# Designing a nanobody against a suppressor of fused domain protein

The chemical problem at this site was to cover hydrocarbon side chains while satisfying the polar and charged groups scattered among them, on a surface made of helix, strands and loops. The target was a suppressor of fused domain protein from Capnocytophaga canimorsus, possibly one domain of it, and the binder was a 116-residue nanobody.

Target sequence: MTPSTENIAYAQFLAKAIGINPRVFPYYDNHKINFIDILSIDDPFNTEIAFYSTIGLSDFPNKIAMNDNSMLNIPVELLMFGYKKYDKIGNILANVSACVLLLSL

Starting nanobody: QVQLVESGGGLVRTGGSLRLSCAASGSISSNTRWKWYRQAPGLQREWIATINTDGFTVYASSVEGRFTGSRENEETVYLYLNNLEPEDTAVYYCEVLVFDIFEPYWGQGTQVTVSS

Predicted starting complex, target first:
């Protein structure tokens, strides 16, 4: 799975809107076949805090059932703030992203 | 400003091996993703391999098991081409995405020619 031009533009937008020192970390499934990119952007007022976002989760369908039994596709990216010393935040986003990917398969 | 230079291409017989390298012209961060592509005459550019920021490498199915990508250091990556076939004849390109600034850089390519 590789980032698209749209995914790069999304990451650039977030970095400009939120803060400094953007970095990208891949998080792999158990078989190391698939990965999701997690963008980390430091809070410019307290660099011990970072904003975290998925990059490219929105490339996959996220289908939501409607009251009339039809399905609506709402692609999403997931976002979270937290202290960088809690090094599981990226894993949390990656695990929640796996639920979206599983449902879209 | 980063410039990439590919090298190691050439003429090789079927079943032969080559090592391609891609070197950046200066210091870049470790938070980078490198990609190898190839383009045969008259065809679309084909993705071959991705070397992630952690060094883990993912391959296209057309080359998996024959090609191996690796990172030598922060400025240089390799692509080992083994068991080459005439269908592997192409210009091979590298790309680096520098996540500190979200800027992609490309090289000019290196020709690989596999003779039967």
């Amino acid at each position: 799975m590789t980032p698209s031009t749209e995914n790069i533009a999304y990451a650039q937008f977030l970095a400009k809107a939120i803060g400094i020192n953007p970095r990208v970390f891949p998080y792999y499934d158990n078989h190391k076949i698939n990965f999701i990119d997690i963008l980390s952007i430091d809070d410019p007022f307290n660099t011990e805090i970072a904003f975290y976002s998925t990059i490219g989760l929105s490339d996959f369908p996220n289908k939501i059932a409607m009251n009339d039994n039809s399905m609506l596709n709402i692609p999403v990216e997931l976002l979270m703030f937290g202290y960088k010393k809690y090094d599981k935040i990226g894993n949390i986003l990656a695990n929640v992203s796996a639920c979206v990917l599983l449902l879209s398969l | 400003q980063v410039q990439l230079v590919e090298s190691g291409g050439g003429l090789v017989r079927t079943g032969g091996s080559l090592r391609l390298s891609c070197a950046a012209s200066g210091s870049i961060s470790s938070n980078t993703r490198w990609k190898w592509y190839r383009q045969a005459p008259g065809l679309q550019r084909e993705w071959i391999a991705t070397i992630n920021t952690d060094g883990f490498t993912v391959y296209a199915s057309s080359v998996e098991g024959r090609f191996t990508g690796s990172r030598e250091n922060e400025e240089t990556v390799y692509l080992y081409l083994n068991n080459l076939e005439p269908e592997d004849t192409a210009v091979y390109y590298c790309e680096v995405l520098v996540f500190d600034i979200f800027e992609p850089y490309w090289g000019q390519g290196t020709q690989v020619t596999v003779s039967s």

All structures and binding changes were computational predictions, unconfirmed by measurement. Numbering runs sequentially along each chain and follows no antibody scheme. Mutations were always in the binder, and each variant was compared with the parent sequence, the best design up to that point. The starting nanobody could not be placed reliably on the target.

## 1. N52L

Our calculations indicated that N52L, in CDR2, disfavored complex formation with the target. Leucine replaced a polar amide with hydrocarbon, but neither sequence had a dependable binding pose, so no contact could explain the result. The parent sequence was kept.

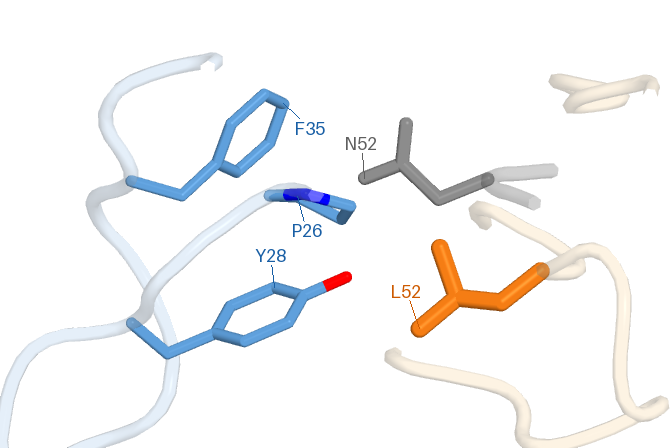
Close-up of N52L near target P26, Y28 and F35, with the old side chain gray, the new one orange and target residues blue. Dashes in these pictures mark polar contacts in a single prediction; a bond that most other predictions lack is treated as absent in the text.

## 2. L97R+F102I

Given L97R+F102I, the model expected diminished binding. The pair added a positive charge to CDR3 and removed an aromatic ring. The pose remained uncertain, leaving the cause unknown, and neither mutation was retained.

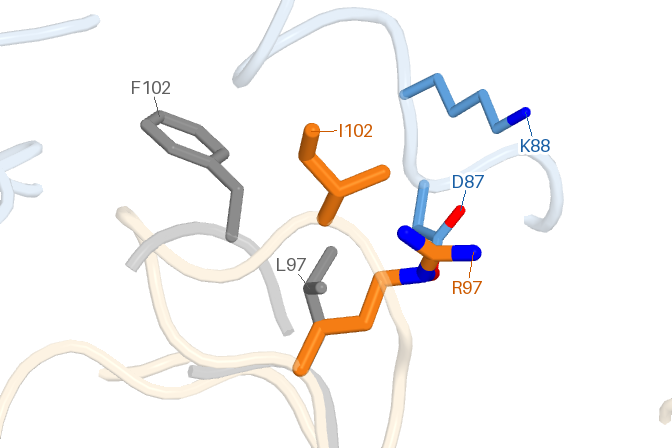
L97R+F102I with target D87 and K88, the old binder laid onto the new pose.

## 3. F56H+L97I

For F56H+L97I, predicted binding to the target was higher, and a credible pose emerged. In CDR2, H56 packed against target Y28 and K32 and hydrogen-bonded to the K32 backbone, which a phenylalanine side chain cannot do. In CDR3, I97 lay against target I8. Either mutation could have supplied the gain, and both entered the parent sequence.

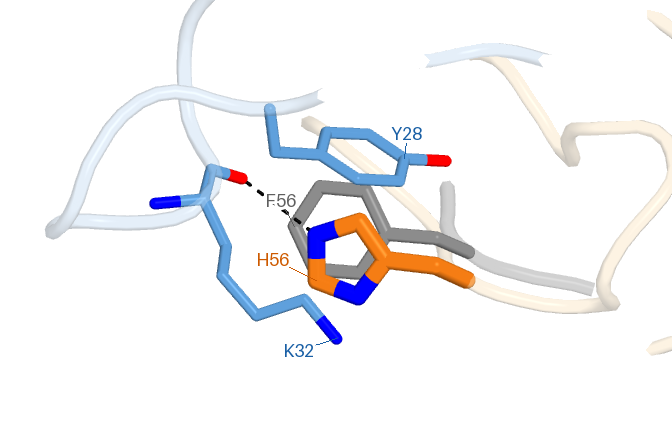
F56H beside target Y28 and K32.

## 4. N52D+F102Y

Our calculations indicated that N52D+F102Y favored complex formation. Binder N52 had packed on target P26 and F35 and hydrogen-bonded to Y28. D52 kept that bond and packed on P26 and Y28.

Binder F102 had touched target A11, Q12, P22, V24 and L39. Y102 kept A11, V24 and a backbone hydrogen bond to Q12, but traded the other packing for P3 and I8. Elsewhere, binder V58 gained contact with target Y28, binder D54 lost its packing and hydrogen bond there, and binder K35 left target T2. The interface seemed to have resettled, and neither mutation could be credited alone. Both were carried forward.

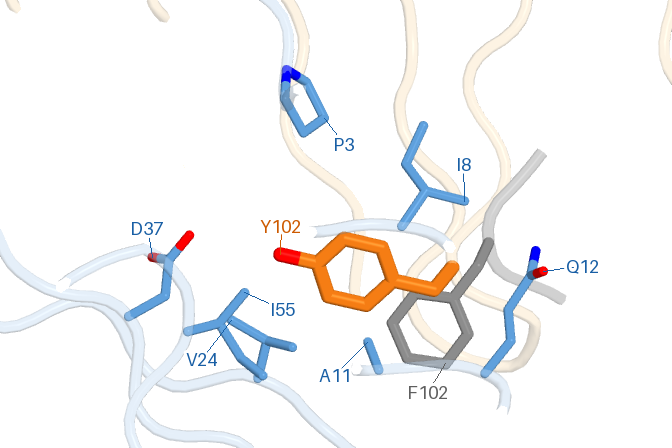
F102Y among target P3, I8, A11, Q12, V24, D37 and I55.

## 5. I97V+Y102G

Given I97V+Y102G, the model expected greatly diminished binding, and it no longer found a reliable pose. In the parent sequence, I97 rested on target P3, while Y102 covered P3, I8, A11 and V24. Both mutations removed nonpolar surface from this patch, and glycine probably also loosened CDR3. The variant was dropped.

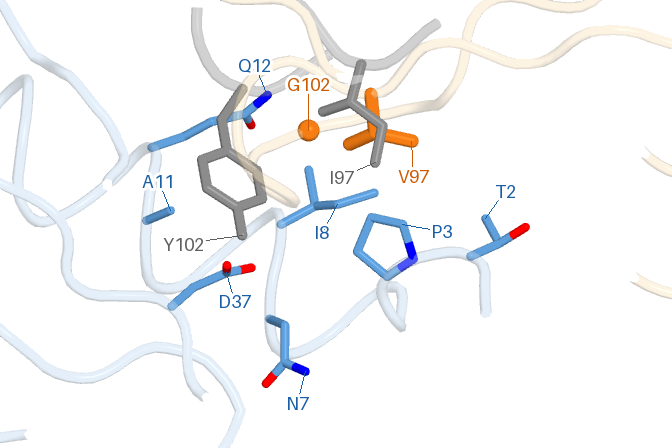
I97V+Y102G laid onto the earlier design's pose, near target P3, I8, A11 and Q12.

## 6. H56N+Y102G

For H56N+Y102G, predicted binding was far lower, again without a dependable pose. The pair removed the histidine ring from target Y28 and K32 and the tyrosine ring from the patch around A11. Y102G, shared with variant 5, was the likelier cause, although it was never tested alone. The parent sequence stood.

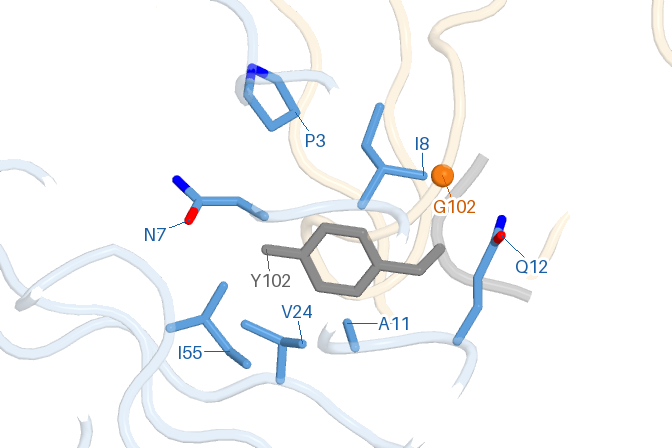
Y102G laid onto the earlier design's pose, near target P3, I8, A11 and V24.

## 7. H56N+Y102L

Our calculations indicated that H56N+Y102L disfavored complex formation, though a pose survived. Binder N56 still touched target Y28 but lost both the packing and the hydrogen bond with K32. L102 kept its backbone bond to target Q12 and packed on A11, Q12 and P22, giving up P3, I8 and V24. Binder I97 also left P3, and binder I101 lost its backbone bond to Q12.

This variant differed from variant 6 only at position 102, so the milder loss suggested that leucine supplied useful bulk that glycine lacked. It was not adopted.

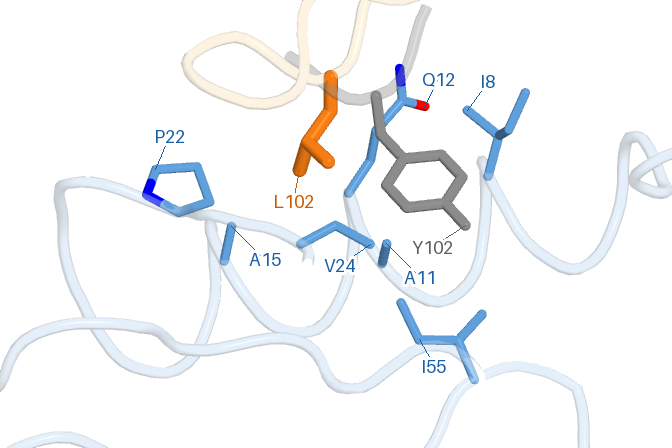
Y102L near target I8, A11, Q12, P22 and V24.

## 8. R33K+Y102F

Given R33K+Y102F, the model expected sharply diminished binding and could not place the nanobody with confidence. R33, in CDR1, had packed on target F35 and formed a salt bridge with target D37. Lysine preserves the charge but lacks the flat guanidinium group that can lie on a ring while pairing with a carboxylate. That may have mattered, although Y102 lost its hydroxyl at the same time. Both mutations were discarded.

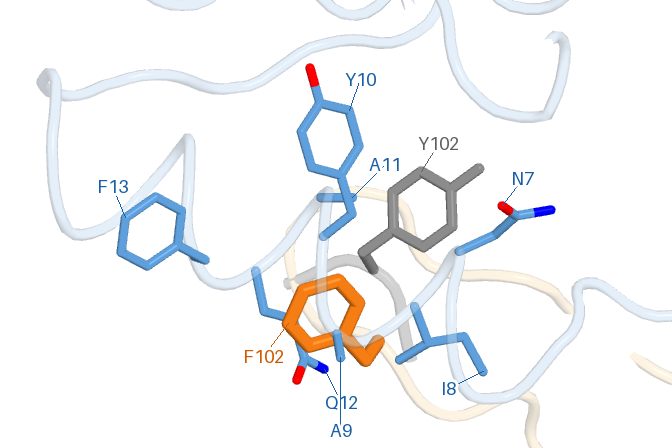
Y102F laid onto the earlier design's pose, beside target N7, I8, A11 and Q12.

## 9. D100E+P104S

For D100E+P104S, predicted binding held about steady. Binder residue 100 only grazed target P22 with either acidic side chain. P104 had packed on target I8, whereas S104 made no lasting contact. These CDR3 positions appeared peripheral, unless their effects cancelled, and the parent sequence was unchanged.

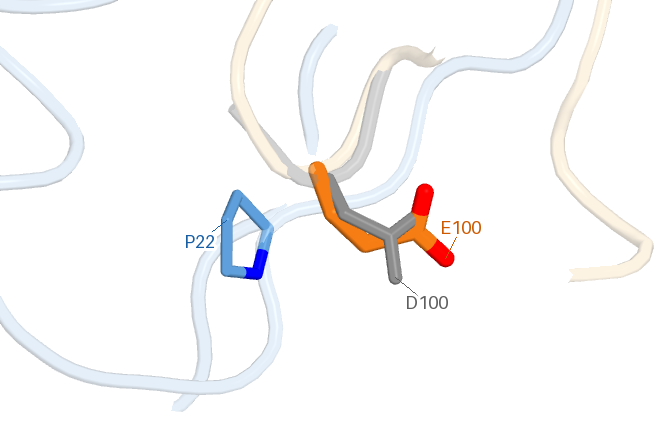
D100E beside target P22.

## 10. I97L+Y102F

Our calculations indicated that I97L+Y102F disfavored complex formation. Binder L97 touched target P3, as isoleucine had. F102 packed on target A11, Q12, V24 and L39, but lost P3, I8 and the backbone bond to Q12. This resembled its packing before variant 4, suggesting that the hydroxyl influenced where the ring sat.

Because a pose persisted here with Y102F, R33K probably contributed to the larger loss in variant 8. The parent sequence remained.

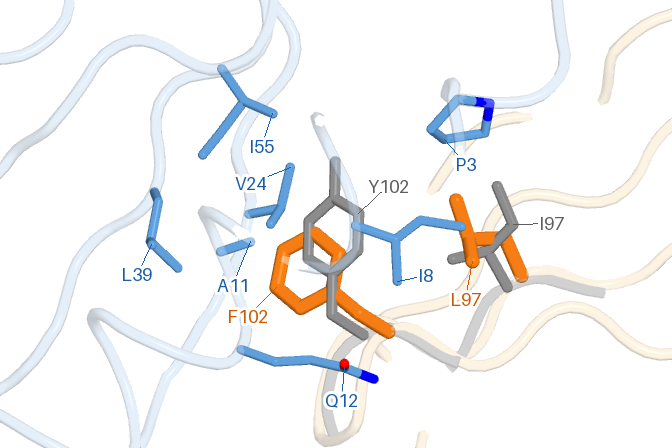
I97L+Y102F near target P3, I8, A11, Q12, V24 and L39.

## 11. F99L

Given F99L, the model expected improved binding. Both side chains at this CDR3 position packed on target V24, and the differences lay elsewhere. Binder T53 gained contact with target P26, binder D100 with P22, and binder Y102 with N7. Two hydrogen bonds disappeared, from binder Y37 to target T2 and from the Y102 backbone to target Q12. The smaller leucine may have let the neighboring residues settle closer. F99L joined the parent sequence.

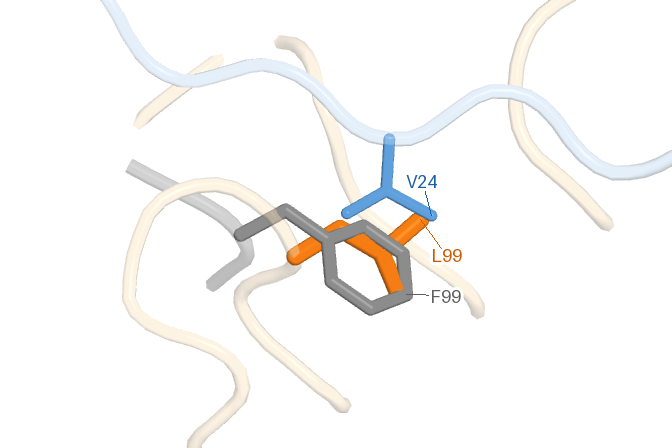
F99L against target V24.

## 12. V58L+Y102Q

For V58L+Y102Q, predicted binding was much lower, with no trustworthy pose. In the updated parent sequence, Y102 packed on target P3, N7, I8, A11, V24, D37 and I55 and hydrogen-bonded to D37. Glutamine can donate a hydrogen bond but offers no broad nonpolar face. Leucine at CDR2 position 58 might also have crowded target Y28, where valine had rested. The two effects could not be separated, and the variant was set aside.

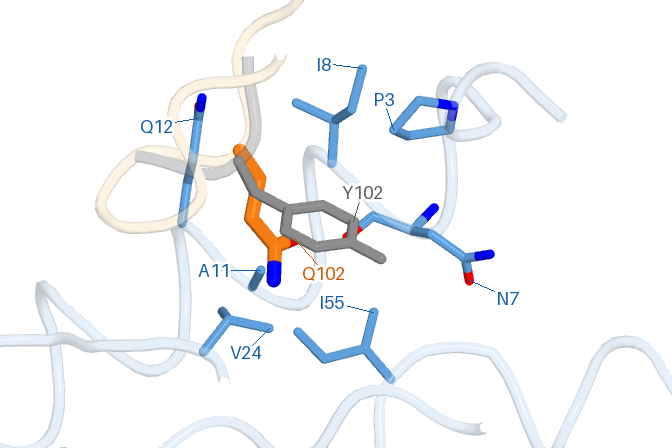
Y102Q laid onto the earlier design's pose, among target P3, N7, I8, A11, V24 and I55.

## 13. T32S+I97L

Our calculations indicated that T32S+I97L strongly disfavored complex formation. Local contacts did not explain this: binder residue 32, in CDR1, had no persistent target contact in either form, and residue 97 stayed on target P3.

Farther away, binder D52 and T53 lost their packing on target P26 and binder V58 left Y28, while binder Y37 regained its bond to T2. Both mutations removed a β-branched side chain, which may have altered the loop shapes that positioned CDR2. Neither was kept.

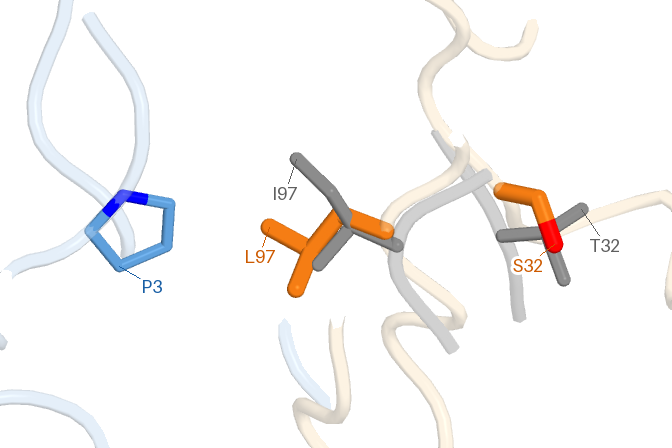
T32S+I97L, with target P3.

## 14. D54G+I101Q

For D54G+I101Q, the model expected improved binding. Neither aspartate nor glycine at CDR2 position 54 held a steady target contact, and CDR3 residue 101 bonded to target Q12 through its backbone both before and after. The contacts therefore gave no explanation. Glycine might have eased a turn, or glutamine might have suited an exposed position. Both passed into the parent sequence.

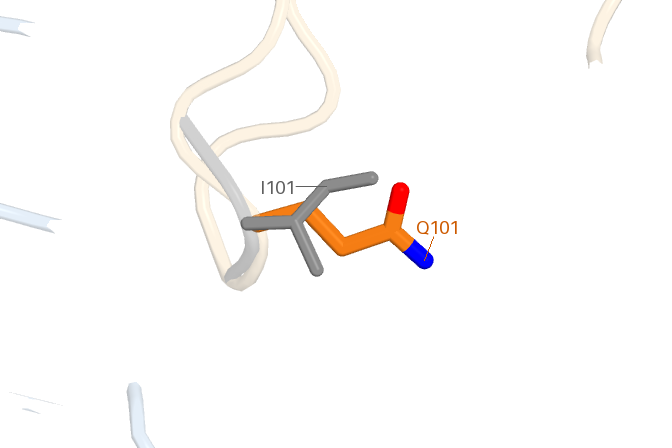
I101Q, with no target residue close enough to be drawn.

## 15. N31L+Q101G

For N31L+Q101G, predicted binding to the target was far lower. In CDR1, N31 had packed on target R23 and hydrogen-bonded to the V24 backbone. Leucine kept R23 and added F25 but could not make that bond. Binder G101 lost the backbone bond to target Q12 and only brushed it, perhaps because the loop became more flexible.

Binder L99 gained a backbone-to-backbone bond with target V24, while binder V58 lost contact with target I33. Either mutation could have driven the decline, and the parent sequence was retained.

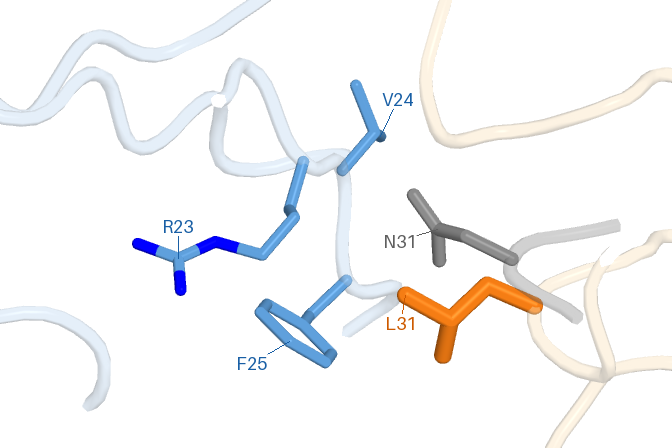
N31L beside target R23, V24 and F25.

## 16. D52I

Our calculations indicated that D52I strongly disfavored complex formation, and the pose became unreliable. Binder D52 had packed on target P26 and Y28 and hydrogen-bonded to Y28. Isoleucine could offer packing but no side-chain hydrogen bond. Together with N52L, this suggested a preference for a small polar residue here. D52 stayed.

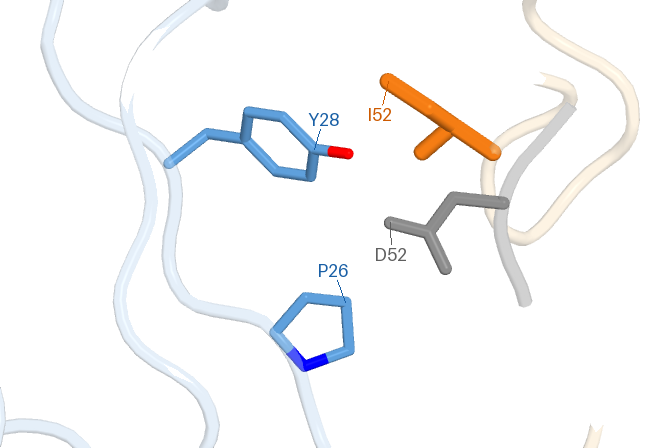
D52I laid onto the earlier design's pose, beside target P26 and Y28.

## 17. N31Y

Given N31Y, the model expected greatly diminished binding. Binder Y31 kept the contact with target R23 and a hydrogen bond to the V24 backbone, and added packing on V24 and F25. However, binder T53 left target P26 and binder P104 left target P3.

A missing bond to V24 thus could not explain both losses involving position 31. Leucine and tyrosine each reached F25, and their bulk may have displaced the nanobody elsewhere. N31 was kept.

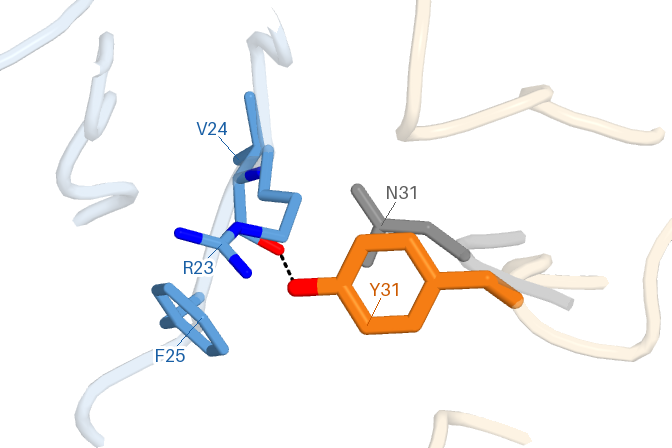
N31Y beside target R23, V24 and F25.

## The resulting design

Variant 14 was the best overall, carrying N52D+D54G+F56H+L97I+F99L+I101Q+F102Y. It was predicted to bind far better than the starting nanobody, with moderate confidence in the modelled interface.

Final nanobody: QVQLVESGGGLVRTGGSLRLSCAASGSISSNTRWKWYRQAPGLQREWIATIDTGGHTVYASSVEGRFTGSRENEETVYLYLNNLEPEDTAVYYCEVIVLDQYEPYWGQGTQVTVSS

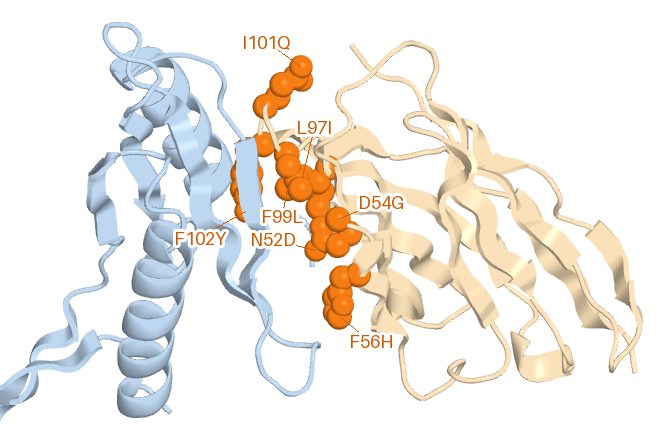
The whole final complex, with the target pale blue, the binder pale orange and side chains that differ from the start as orange spheres.

## What the predictions favored

The predictions favored tyrosine at binder position 102, covering target P3, N7, I8, A11, V24 and I55 while hydrogen-bonding to D37. Around it, they favored isoleucine at 97 against target P3 and leucine over phenylalanine at 99 against V24. Binder Q101 and E103 bonded to target Q12, and binder K35 and E95 to the target's first two residues, though K35, E95 and E103 were never varied.

Along the target's strands and the adjoining loop, the preferred side chains combined packing with polar contacts. Binder N31 met the V24 backbone, R33 met F35 and D37, D52 met P26 and Y28, and H56 met Y28 and the K32 backbone. Binder T53 and V58 added compact packing on P26 and Y28, respectively.

The single mutations argued against hydrocarbon side chains at binder position 52 and a large ring at 31. Paired mutations gave less certain warnings against replacing Y102, R33 or H56, enlarging V58, placing glycine at 101, or removing β-branching at 32 and 97. Overall, the predictions favored one well-seated tyrosine with modest aliphatic neighbors, supported by polar side chains sized to reach their partners.